# Fitting a helical minibinder to O13629

The target is the protein with UniProt accession O13629. The site considered here consists mostly of helices and loops, with both hydrophobic and charged side chains.

Target sequence: MLEAVTNPKSSLATFSKQLNGLLQAKVVVCKSVNPYFNLALENYLYENSTAKHCLLLYTNSPSVIIGRNQNPWVEANVKLCRDNFVNIIRRKSGGGTVFHDFGNLNYSVLMNREEFSHTENASIMIQALRNLGVHARLNQRHDIVLAQSQRKISGSAYKISRNRCYHHGTMLLNSDLEGVREYLRSPSTGILSKGVSSTRSPVSNTKLLKAEFIKQVISCFLLHKSHSTTTKPLSKPRASSKRLYDIEPKSVITLEQNDLLGVPSILKAVNELQSWEWTFGQTPSFKQHLESTELSVSMDISVVHGRLEKVIFSTPNATLEHELSSIPWTGLCYESGFANTFLISGIHSKEAISILKWISDSI

Starting binder, 99 residues: DPEEKAWELAEKAFELLRKGDFDEAVRMLQDAIQTARDIGDKEMQALALAALGIAYERLGDLQRAMDYLEQAIRVAEQTNDERLIELIKYALEWVKKEQ

Folding the sequences together gives this model.
Amino acid sequence: MLEAVTNPKSSLATFSKQLNGLLQAKVVVCKSVNPYFNLALENYLYENSTAKHCLLLYTNSPSVIIGRNQNPWVEANVKLCRDNFVNIIRRKSGGGTVFHDFGNLNYSVLMNREEFSHTENASIMIQALRNLGVHARLNQRHDIVLAQSQRKISGSAYKISRNRCYHHGTMLLNSDLEGVREYLRSPSTGILSKGVSSTRSPVSNTKLLKAEFIKQVISCFLLHKSHSTTTKPLSKPRASSKRLYDIEPKSVITLEQNDLLGVPSILKAVNELQSWEWTFGQTPSFKQHLESTELSVSMDISVVHGRLEKVIFSTPNATLEHELSSIPWTGLCYESGFANTFLISGIHSKEAISILKWISDSI
Amino acid sequence: DPEEKAWELAEKAFELLRKGDFDEAVRMLQDAIQTARDIGDKEMQALALAALGIAYERLGDLQRAMDYLEQAIRVAEQTNDERLIELIKYALEWVKKEQ
């Protein structure tokens, strides 16, 4: 019996061939549901793909995806997400906050800067929808909406640099729309944020089968990119023309996360996306004002890089104001419950304890 | 001095919690709990257990958070420190309300 002996040169050659194939692929379908890996893969293809256009398709486990310059405490219920194992991830593109779950499909088109077009990629998605009996159009905000109801079925965002860009979006197939409302409803009050705010729109599911939609998107994408660089609407497909697009199998790669475990730049990107310093620490500076009439106190908080920079209390009781101000607030992570460690670890007056409890209940 | 060392461990652990170093804080609190248990300091034991519960809440493990806070209450009830008992009960209820 020939024992398969792992030859280091053979394993390296196989991995190098797989990676070259990935970087030349016109379509990548990723089976991973790990949002950190999927976003890292998107950035890797954005930076390294040699294809003129590359379409990446993936689905994430339940996740709140915030835009590059958004405030997660304004856009989401951060504690509810953490308590229910819903990921919160800051993406590298701009735009607003979205909820991903197993009922949606994410698409990303990676290309050279000079080829970027909001309308070209949207028209590909709209044609795929039309081929499956869903009538949709692009609205003024570059969202794809159902033609009849005007309800949003796809939002998109983009990252544009000097040389490369990607245009990515979410297509709602059978998502939990109640979950969208629940996790994206911030309980926070009094935040004065300069971060980008989301514009929330009524949403709907297309109710399409994911596998059927994927096939149509791939077919429409490959047909569109096989014509000229001009942005023309695709004509109605013929049965024979659909078959032509389905027979480019070397241009379509299916990936699993384990296929790329040996790529250091992907592992580094996953670690960055998972870090508190990226998701929360990259939040634009903001302020919060909280008041309690019952306790005759107000609290002004300045937050920089997700950490308390300055905390100012105002109360008629000068002794209490001094006591609260002597607490070492600076450097604490801004998050629900940050005051609880002071409740149990310090000696405070009854009045200070009441205010610490109020802070724990308000943030 | 064992009492002084247990206090130093607890203070360092609280500082780590406030800075967001939860995994290291958990390890340090486990040491503080054991030290407090070895020297019979039930107030320190209850405080360290409560801090461990808060650390697990910050890590998103609500079941362990509640378990450790309940343990902390039981130990604190063996002391005459009514303020400590009240504050740990408040922390437990705060964790429960957030579900």
């Amino acid at each position: 019996m020939l024992e398969a002996v792992t030859n280091p040169k053979s394993s390296l050659a196989t991995f190098s061939k797989q990676l070259n194939g990935l970087l030349q692929a016109k379509v990548v379908v990723c089976k991973s549901v790990n949002p950190y890996f999927n976003l890292a893969l998107e950035n890797y293809l954005y930076e390294n793909s040699t294809a003129k256009h590359c379409l990446l398709l993936y689905t994430n486990s339940p996740s709140v995806i915030i835009g590059r310059n958004q405030n997660p405490w304004v856009e989401a219920n951060v504690k509810l997400c953490r308590d229910n194992f819903v990921n919160i991830i800051r993406r590298k593109s701009g735009g607003g906050t979205v909820f991903h779950d197993f009922g949606n499909l994410n698409y990303s088109v990676l290309m050279n800067r000079e080829e970027f077009s909001h309308t070209e990629n949207a028209s590909i998605m709209i044609q795929a929808l039309r081929n499956l009996g869903v009538h949709a159009r692009l609205n003024q905000r570059h969202d794809i909406v159902l033609a009849q109801s005007q309800r949003k079925i796809s939002g998109s965002a983009y990252k544009i640099s000097r040389n490369r860009c990607y245009h990515h979006g979410t297509m709602l197939l059978n998502s939990d729309l109640e979950g969208v409302r629940e996790y994206l409803r911030s309980p926070s009050t009094g935040i004065l944020s300069k971060g980008v705010s989301s514009t929330r729109s009524p949403v709907s599911n297309t109710k399409l089968l994911k596998a059927e939609f994927i096939k149509q998107v791939i077919s429409c994408f490959l047909l569109h990119k096989s014509h000229s660089t001009t942005t023309k609407p695709l004509s109605k497909p013929r049965a024979s023309s659909k078959r032509l697009y389905d027979i480019e199998p070397k241009s379509v790669i299916t990936l699993e996360q384990n296929d790329l475990l040996g790529v250091p730049s992907i592992l580094k990107a996953v670690n960055e996306l998972q870090s508190w310093e990226w998701t929360f620490g990259q939040t634009p500076s903001f302020k919060q004002h909280l008041e309690s009439t019952e306790l005759s106190v107000s609290m002004d908080i300045s937050v920089v890089h997700g950490r308390l920079e300055k905390v100012i209390f105002s109360t008629p009781n000068a002794t209490l104001e001094h006591e609260l101000s002597s607490i070492p607030w600076t450097g604490l992570c801004y998050e629900s419950g940050f005051a609880n460690t002071f409740l149990i670890s310090g000696i405070h007056s009854k009045e200070a304890i009441s205010i610490l409890k109020w802070i724990s209940d308000s943030i | 001095d064992p009492e002084e060392k247990a206090w130093e461990l607890a203070e360092k652990a609280f500082e780590l919690l406030r800075k967001g170093d939860f995994d290291e804080a958990v390890r340090m609190l486990q040491d503080a709990i054991q030290t407090a248990r070895d020297i019979g300091d039930k107030e320190m034991q209850a405080l360290a257990l409560a801090a461990l519960g808060i650390a697990y809440e910050r890590l998103g493990d609500l079941q362990r958070a509640m378990d450790y806070l309940e343990q902390a209450i039981r130990v604190a009830e063996q002391t005459n420190d009514e303020r400590l008992i009240e504050l740990i009960k408040y922390a437990l209820e705060w964790v429960k309300k957030e579900q």

Every structure and binding outcome here comes from computation, not experiment. Each variant is made from, and compared with, the best design so far, called the reference. Mutations are always in the binder.

## Binder helices 3 and 5

Problem: The starting design has no reliable pose, so its contacts are unknown. What does Ile54→Phe, in helix 3, do?

Solution: No real change is expected. The binder still cannot be placed with confidence.

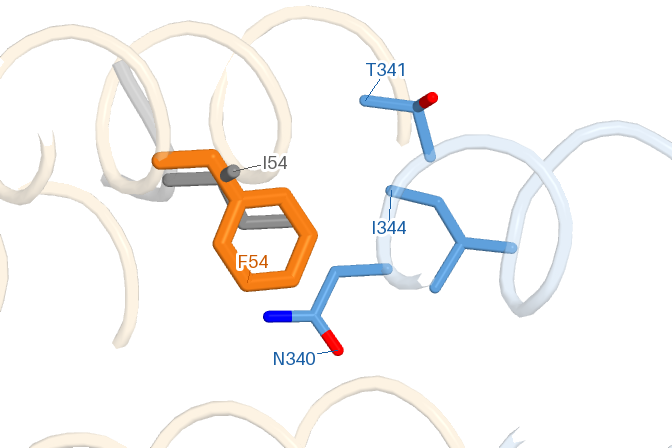
Ile54→Phe, with the old side chain gray, the new one orange, and target Asn340, Thr341 and Ile344 blue. Dashes in these pictures mark polar contacts in a single prediction; the description keeps to bonds found in a majority of the models.

Problem: What about Trp94→Ser in helix 5, whose partners are equally unknown?

Solution: This mutation is expected to hurt. The pose stays uncertain, so contacts cannot explain why.

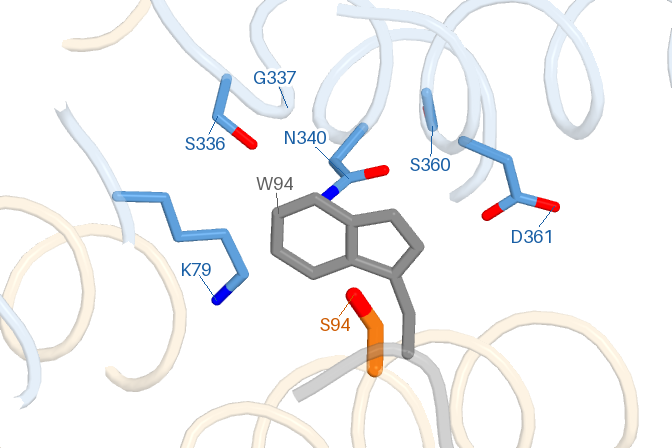
Trp94→Ser near target Ser336, Gly337 and Ser360.

Problem: How does the unplaced binder respond to Ala50→Ser and Ile54→Leu in helix 3, with Ala91→Val in helix 5?

Solution: Together they are expected to help greatly, and this variant becomes the reference. Ser50 meets target Ile344, Leu54 lies against target Asn340 and Thr341, and Val91 touches target Asn340 and Ile344. They plausibly form one surface matching that helix, though their separate contributions are unknown.

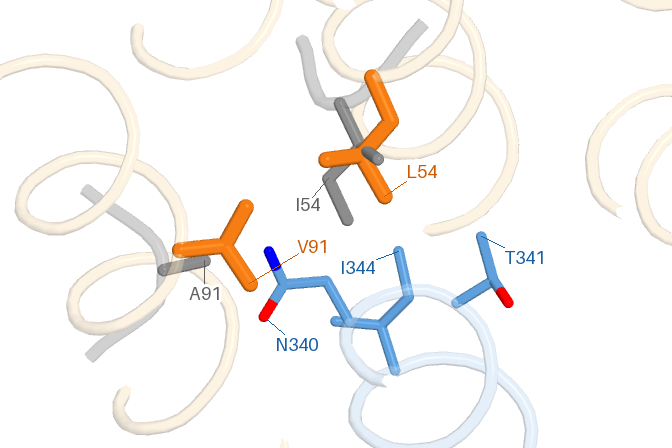
Ile54→Leu and Ala91→Val with target Asn340, Thr341 and Ile344.

## Binder helix 1 and its neighbours

Problem: Binder Arg18 rests on target Leu332, Thr341 and Phe342 and makes several hydrogen bonds. Lys19's backbone bonds to target Arg307, and Phe22, in helix 2, grazes target Glu335. What follows from Arg18→Leu, Lys19→Glu and Phe22→Asn?

Solution: The trio is expected to hurt badly. The binder adopts another pose, with Leu18 on target Phe15 and Ser16. Losing arginine's hydrogen bonds may contribute.

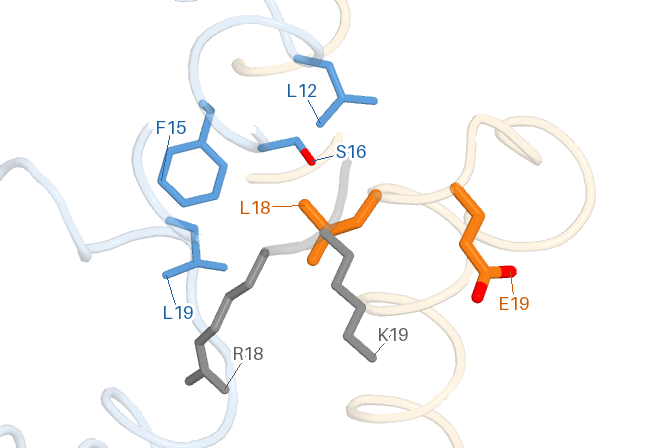
Arg18→Leu and Lys19→Glu near target Leu12, Phe15 and Ser16, with the old binder overlaid on the new pose.

Problem: Binder Leu17 touches target Thr341, while Leu47, in helix 3, and Val91 both touch target Ile344. How do Leu17→Trp, Leu47→Val and Val91→Ala fare?

Solution: They are expected to hurt severely. Trp17 keeps its partner, but Val47 scarcely reaches the target and Ala91 loses steady contact. Thinner packing around target Ile344 is one possible cause.

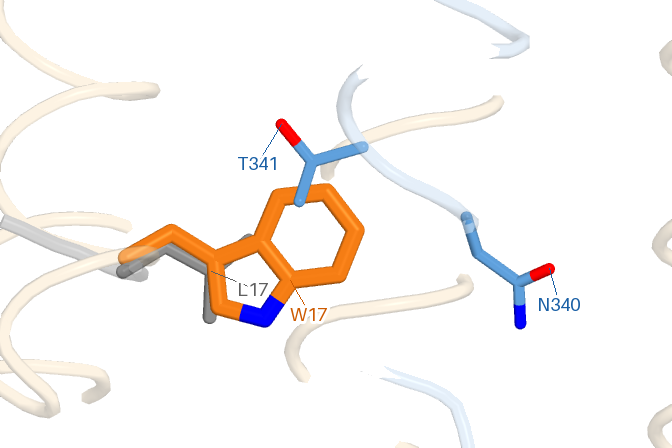
Leu17→Trp beside target Asn340 and Thr341.

Problem: From those same contacts, what if Leu17→Phe accompanies Leu47→Val and Val91→Ala?

Solution: This, too, is expected to hurt greatly. Phe17 and Val47 keep their partners, but Ala91 only brushes target Ile344, and binder Arg18 and Leu54 lose their packing against target Thr341. Either aromatic bulk at 17 or the smaller side chains could account for both results.

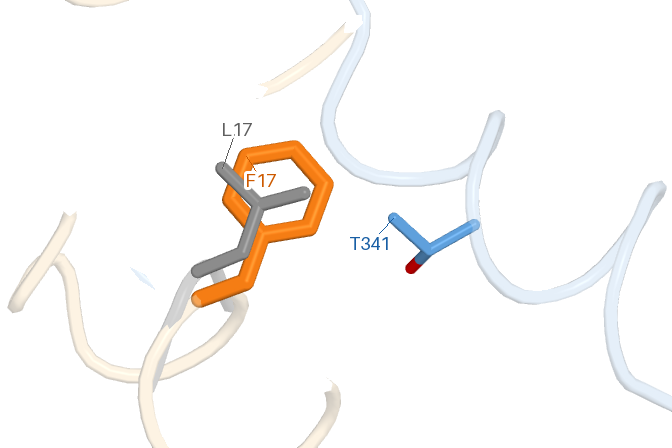
Leu17→Phe beside target Thr341.

Problem: Binder Trp7 and Ala10, unlike Leu17 and Leu47, have no lasting target contact. What comes of Trp7→Arg, Ala10→Leu, Leu17→Met and Leu47→Val?

Solution: The set is expected to help slightly and is carried forward. Arg7 and Leu10 find no partner, Met17 and Val47 touch only lightly, and Arg18 loses hydrogen bonds, while binder Leu87 gains target Ile353. These contacts hardly explain the gain. Since Val47 is tolerated here, suspicion for the previous two losses shifts toward Ala91 or the aromatics at 17.

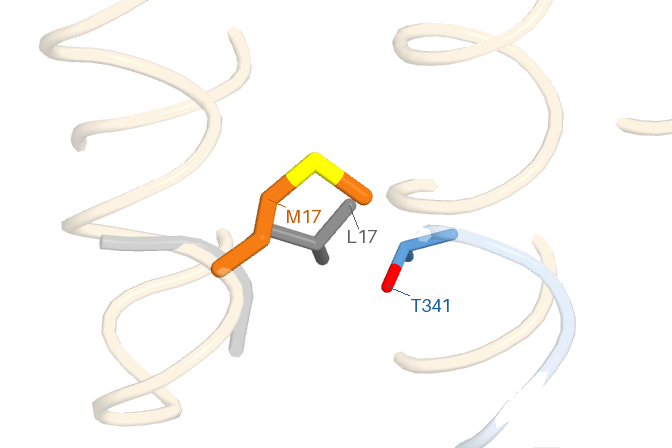
Leu17→Met beside target Thr341.

## Around target Glu335 and Ile344

Problem: Binder Arg58, in helix 3, forms a salt bridge with target Glu335 but sits near positively charged target Arg82. Ser50 rests on target Ile344, which Val91 now only skims. What do Ser50→Ala, Arg58→Tyr and Val91→Leu do?

Solution: Predicted binding holds level, so the reference stays. Tyr58 hydrogen-bonds to the backbone of target Gly337, and Leu91 settles against target Asn340 and Ile344. Those gains may offset the lost salt bridge and Ala50's lighter contact.

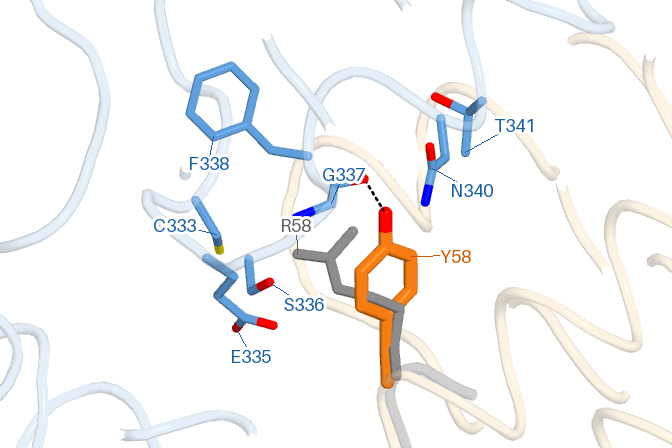
Arg58→Tyr with target Glu335, Ser336 and Gly337.

Problem: Binder Phe22 now lacks a steady partner, and Val91 grazes target Asn340, Leu343 and Ile344. What about Phe22→Tyr with Val91→Leu?

Solution: The pair is expected to help a little, giving a new reference. Tyr22 hydrogen-bonds to target Glu335, and the longer Leu91 fits against target Asn340 and Ile344. Either could supply the gain.

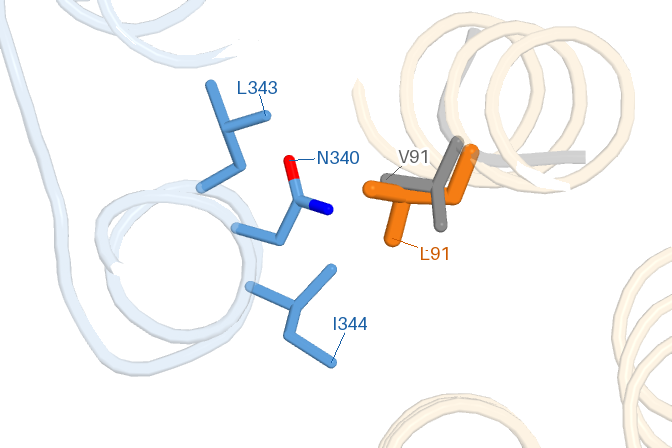
Val91→Leu with target Asn340, Leu343 and Ile344.

Problem: With Tyr22 bonded to target Glu335 and Ser50 just reaching target Ile344, what is the effect of Tyr22→Phe and Ser50→Ala?

Solution: They are expected neither to help nor to hurt. Both new residues make only glancing contact. The hydroxyls therefore seem dispensable, hinting that Leu91 mattered more in the previous variant.

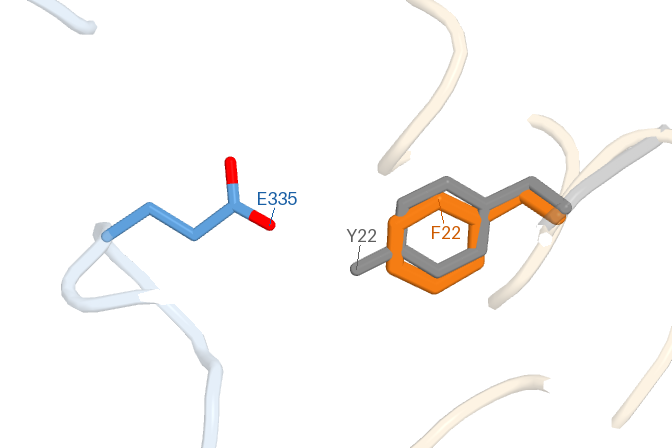
Tyr22→Phe beside target Glu335.

## Along binder helices 1 and 5

Problem: Binder Arg18 lies on target Leu332 and Phe342. What if Arg18→Trp joins Tyr22→Phe and Ser50→Ala?

Solution: Little difference is predicted, and the reference stands. Trp18 covers the same residues and hydrogen-bonds to target Thr341. Its ring can apparently replace the nonpolar stretch of arginine.

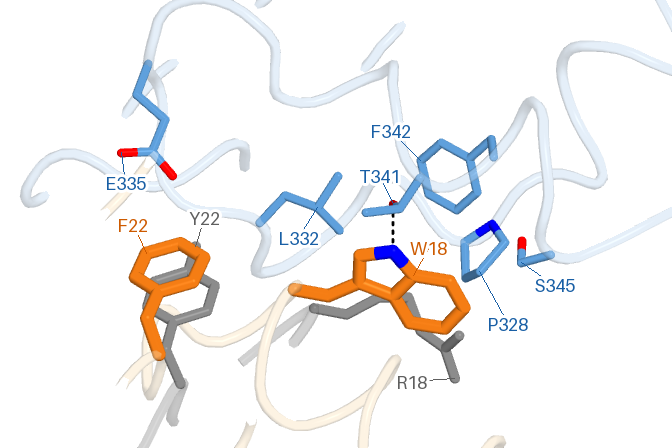
Arg18→Trp and Tyr22→Phe with target Leu332, Glu335, Thr341 and Phe342.

Problem: Binder Glu15 has no steady partner, while Lys19 bonds through its backbone to target Arg307. How do Glu15→Arg and Lys19→Glu fare alongside Ser50→Ala?

Solution: The expected effect is neutral. Arg15 stays free of the target, and Glu19 keeps the bond, presumably because a backbone contact needs no particular side chain.

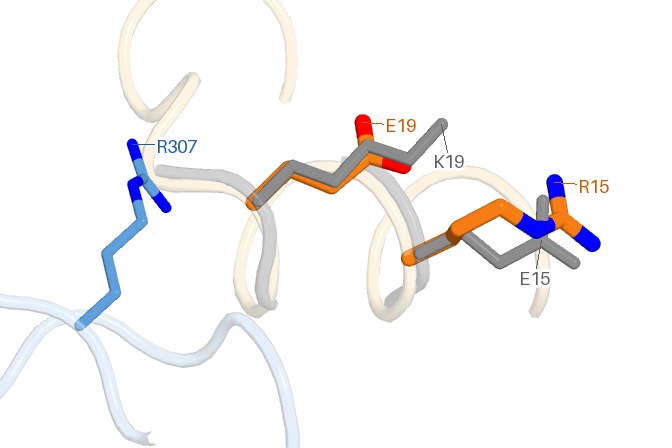
Lys19→Glu and Glu15→Arg with target Arg307.

Problem: Binder Glu11 also lacks a target partner. What does Glu11→Tyr do with Tyr22→Phe and Ser50→Ala?

Solution: Again the prediction hardly moves, and nothing is carried forward. Arg18's contacts rearrange, but Tyr11 gains none, probably because it lies outside the interface.

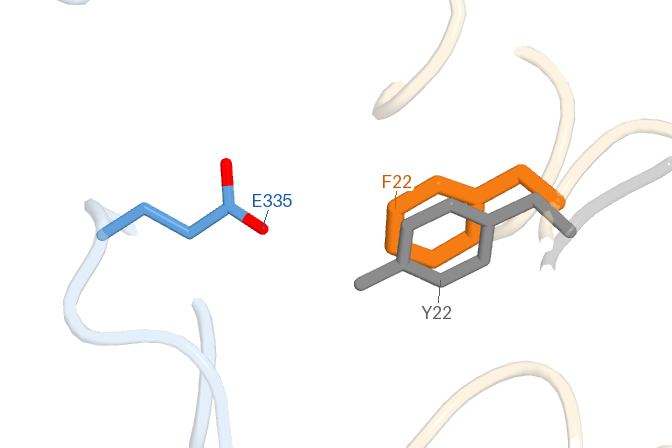
Tyr22→Phe in this variant, beside target Glu335.

Problem: Binder Tyr90 leans on target Leu343 and Lys357, hydrogen-bonding to the latter's backbone and to target Asp361. Arg18 covers target Leu332 and Phe342, and terminal Gln99 has no steady contact. What results from Arg18→Leu, Tyr90→Leu and Gln99→Met?

Solution: These mutations are expected to hurt greatly. Leu18 still packs and Met99 reaches target Arg82, but Leu90 loses both hydrogen bonds and target Leu343. Losing tyrosine is a likely cause, though Leu18 has now appeared in two large setbacks.

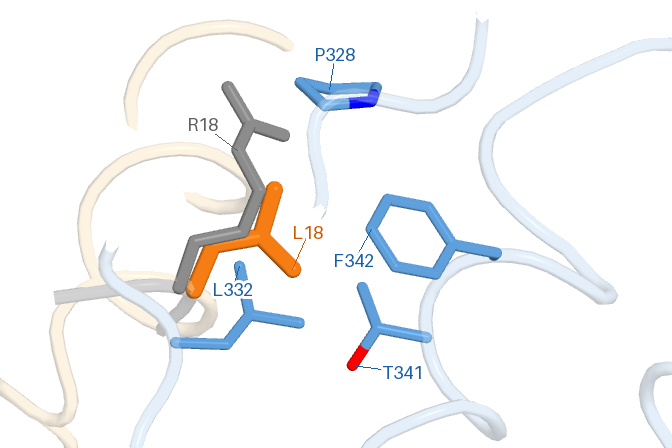
Arg18→Leu with target Pro328, Leu332, Thr341 and Phe342.

## The whole interface

The best design overall, with a confidently modelled interface and far better predicted binding than the start, carries Trp7→Arg, Ala10→Leu, Leu17→Met, Phe22→Tyr, Leu47→Val, Ala50→Ser, Ile54→Leu and Ala91→Leu.

Final sequence: DPEEKARELLEKAFELMRKGDYDEAVRMLQDAIQTARDIGDKEMQAVALSALGLAYERLGDLQRAMDYLEQAIRVAEQTNDERLIELIKYLLEWVKKEQ

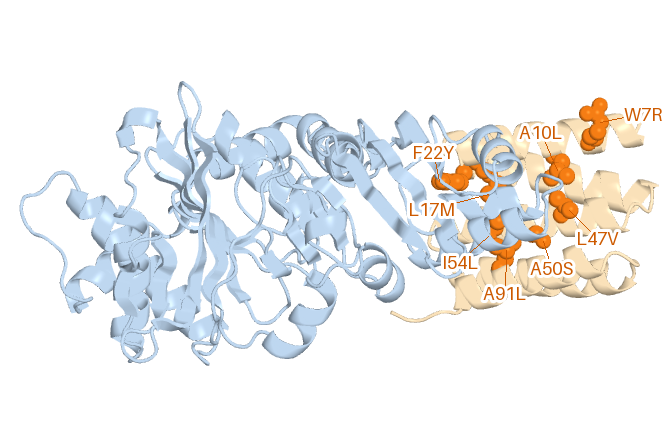
The final complex, target pale blue and binder pale orange, with side chains that differ from the start as orange spheres.

The predictions favor hydrophobic cover for the target helix from Asn340 to Ile344, supplied by binder Leu54 and Leu91 alongside Phe14, Met17 and Leu87. They also favor keeping binder Tyr90 and Trp94, aromatics that both pack and hydrogen-bond, and a large side chain such as arginine or tryptophan at 18. Around these, modelled salt bridges join binder Glu57 to target Lys79 and Arg82, binder Arg58 to target Glu335, and binder Lys97 to target Asp361.

Binder positions 11, 15 and 19 appear permissive, and the hydroxyls at 22 and 50 optional. The predictions disfavor serine at 94, tested only in the starting design. They also caution against alanine at 91, aromatics at 17 and leucine at 18 or 90, although each was introduced only alongside other mutations.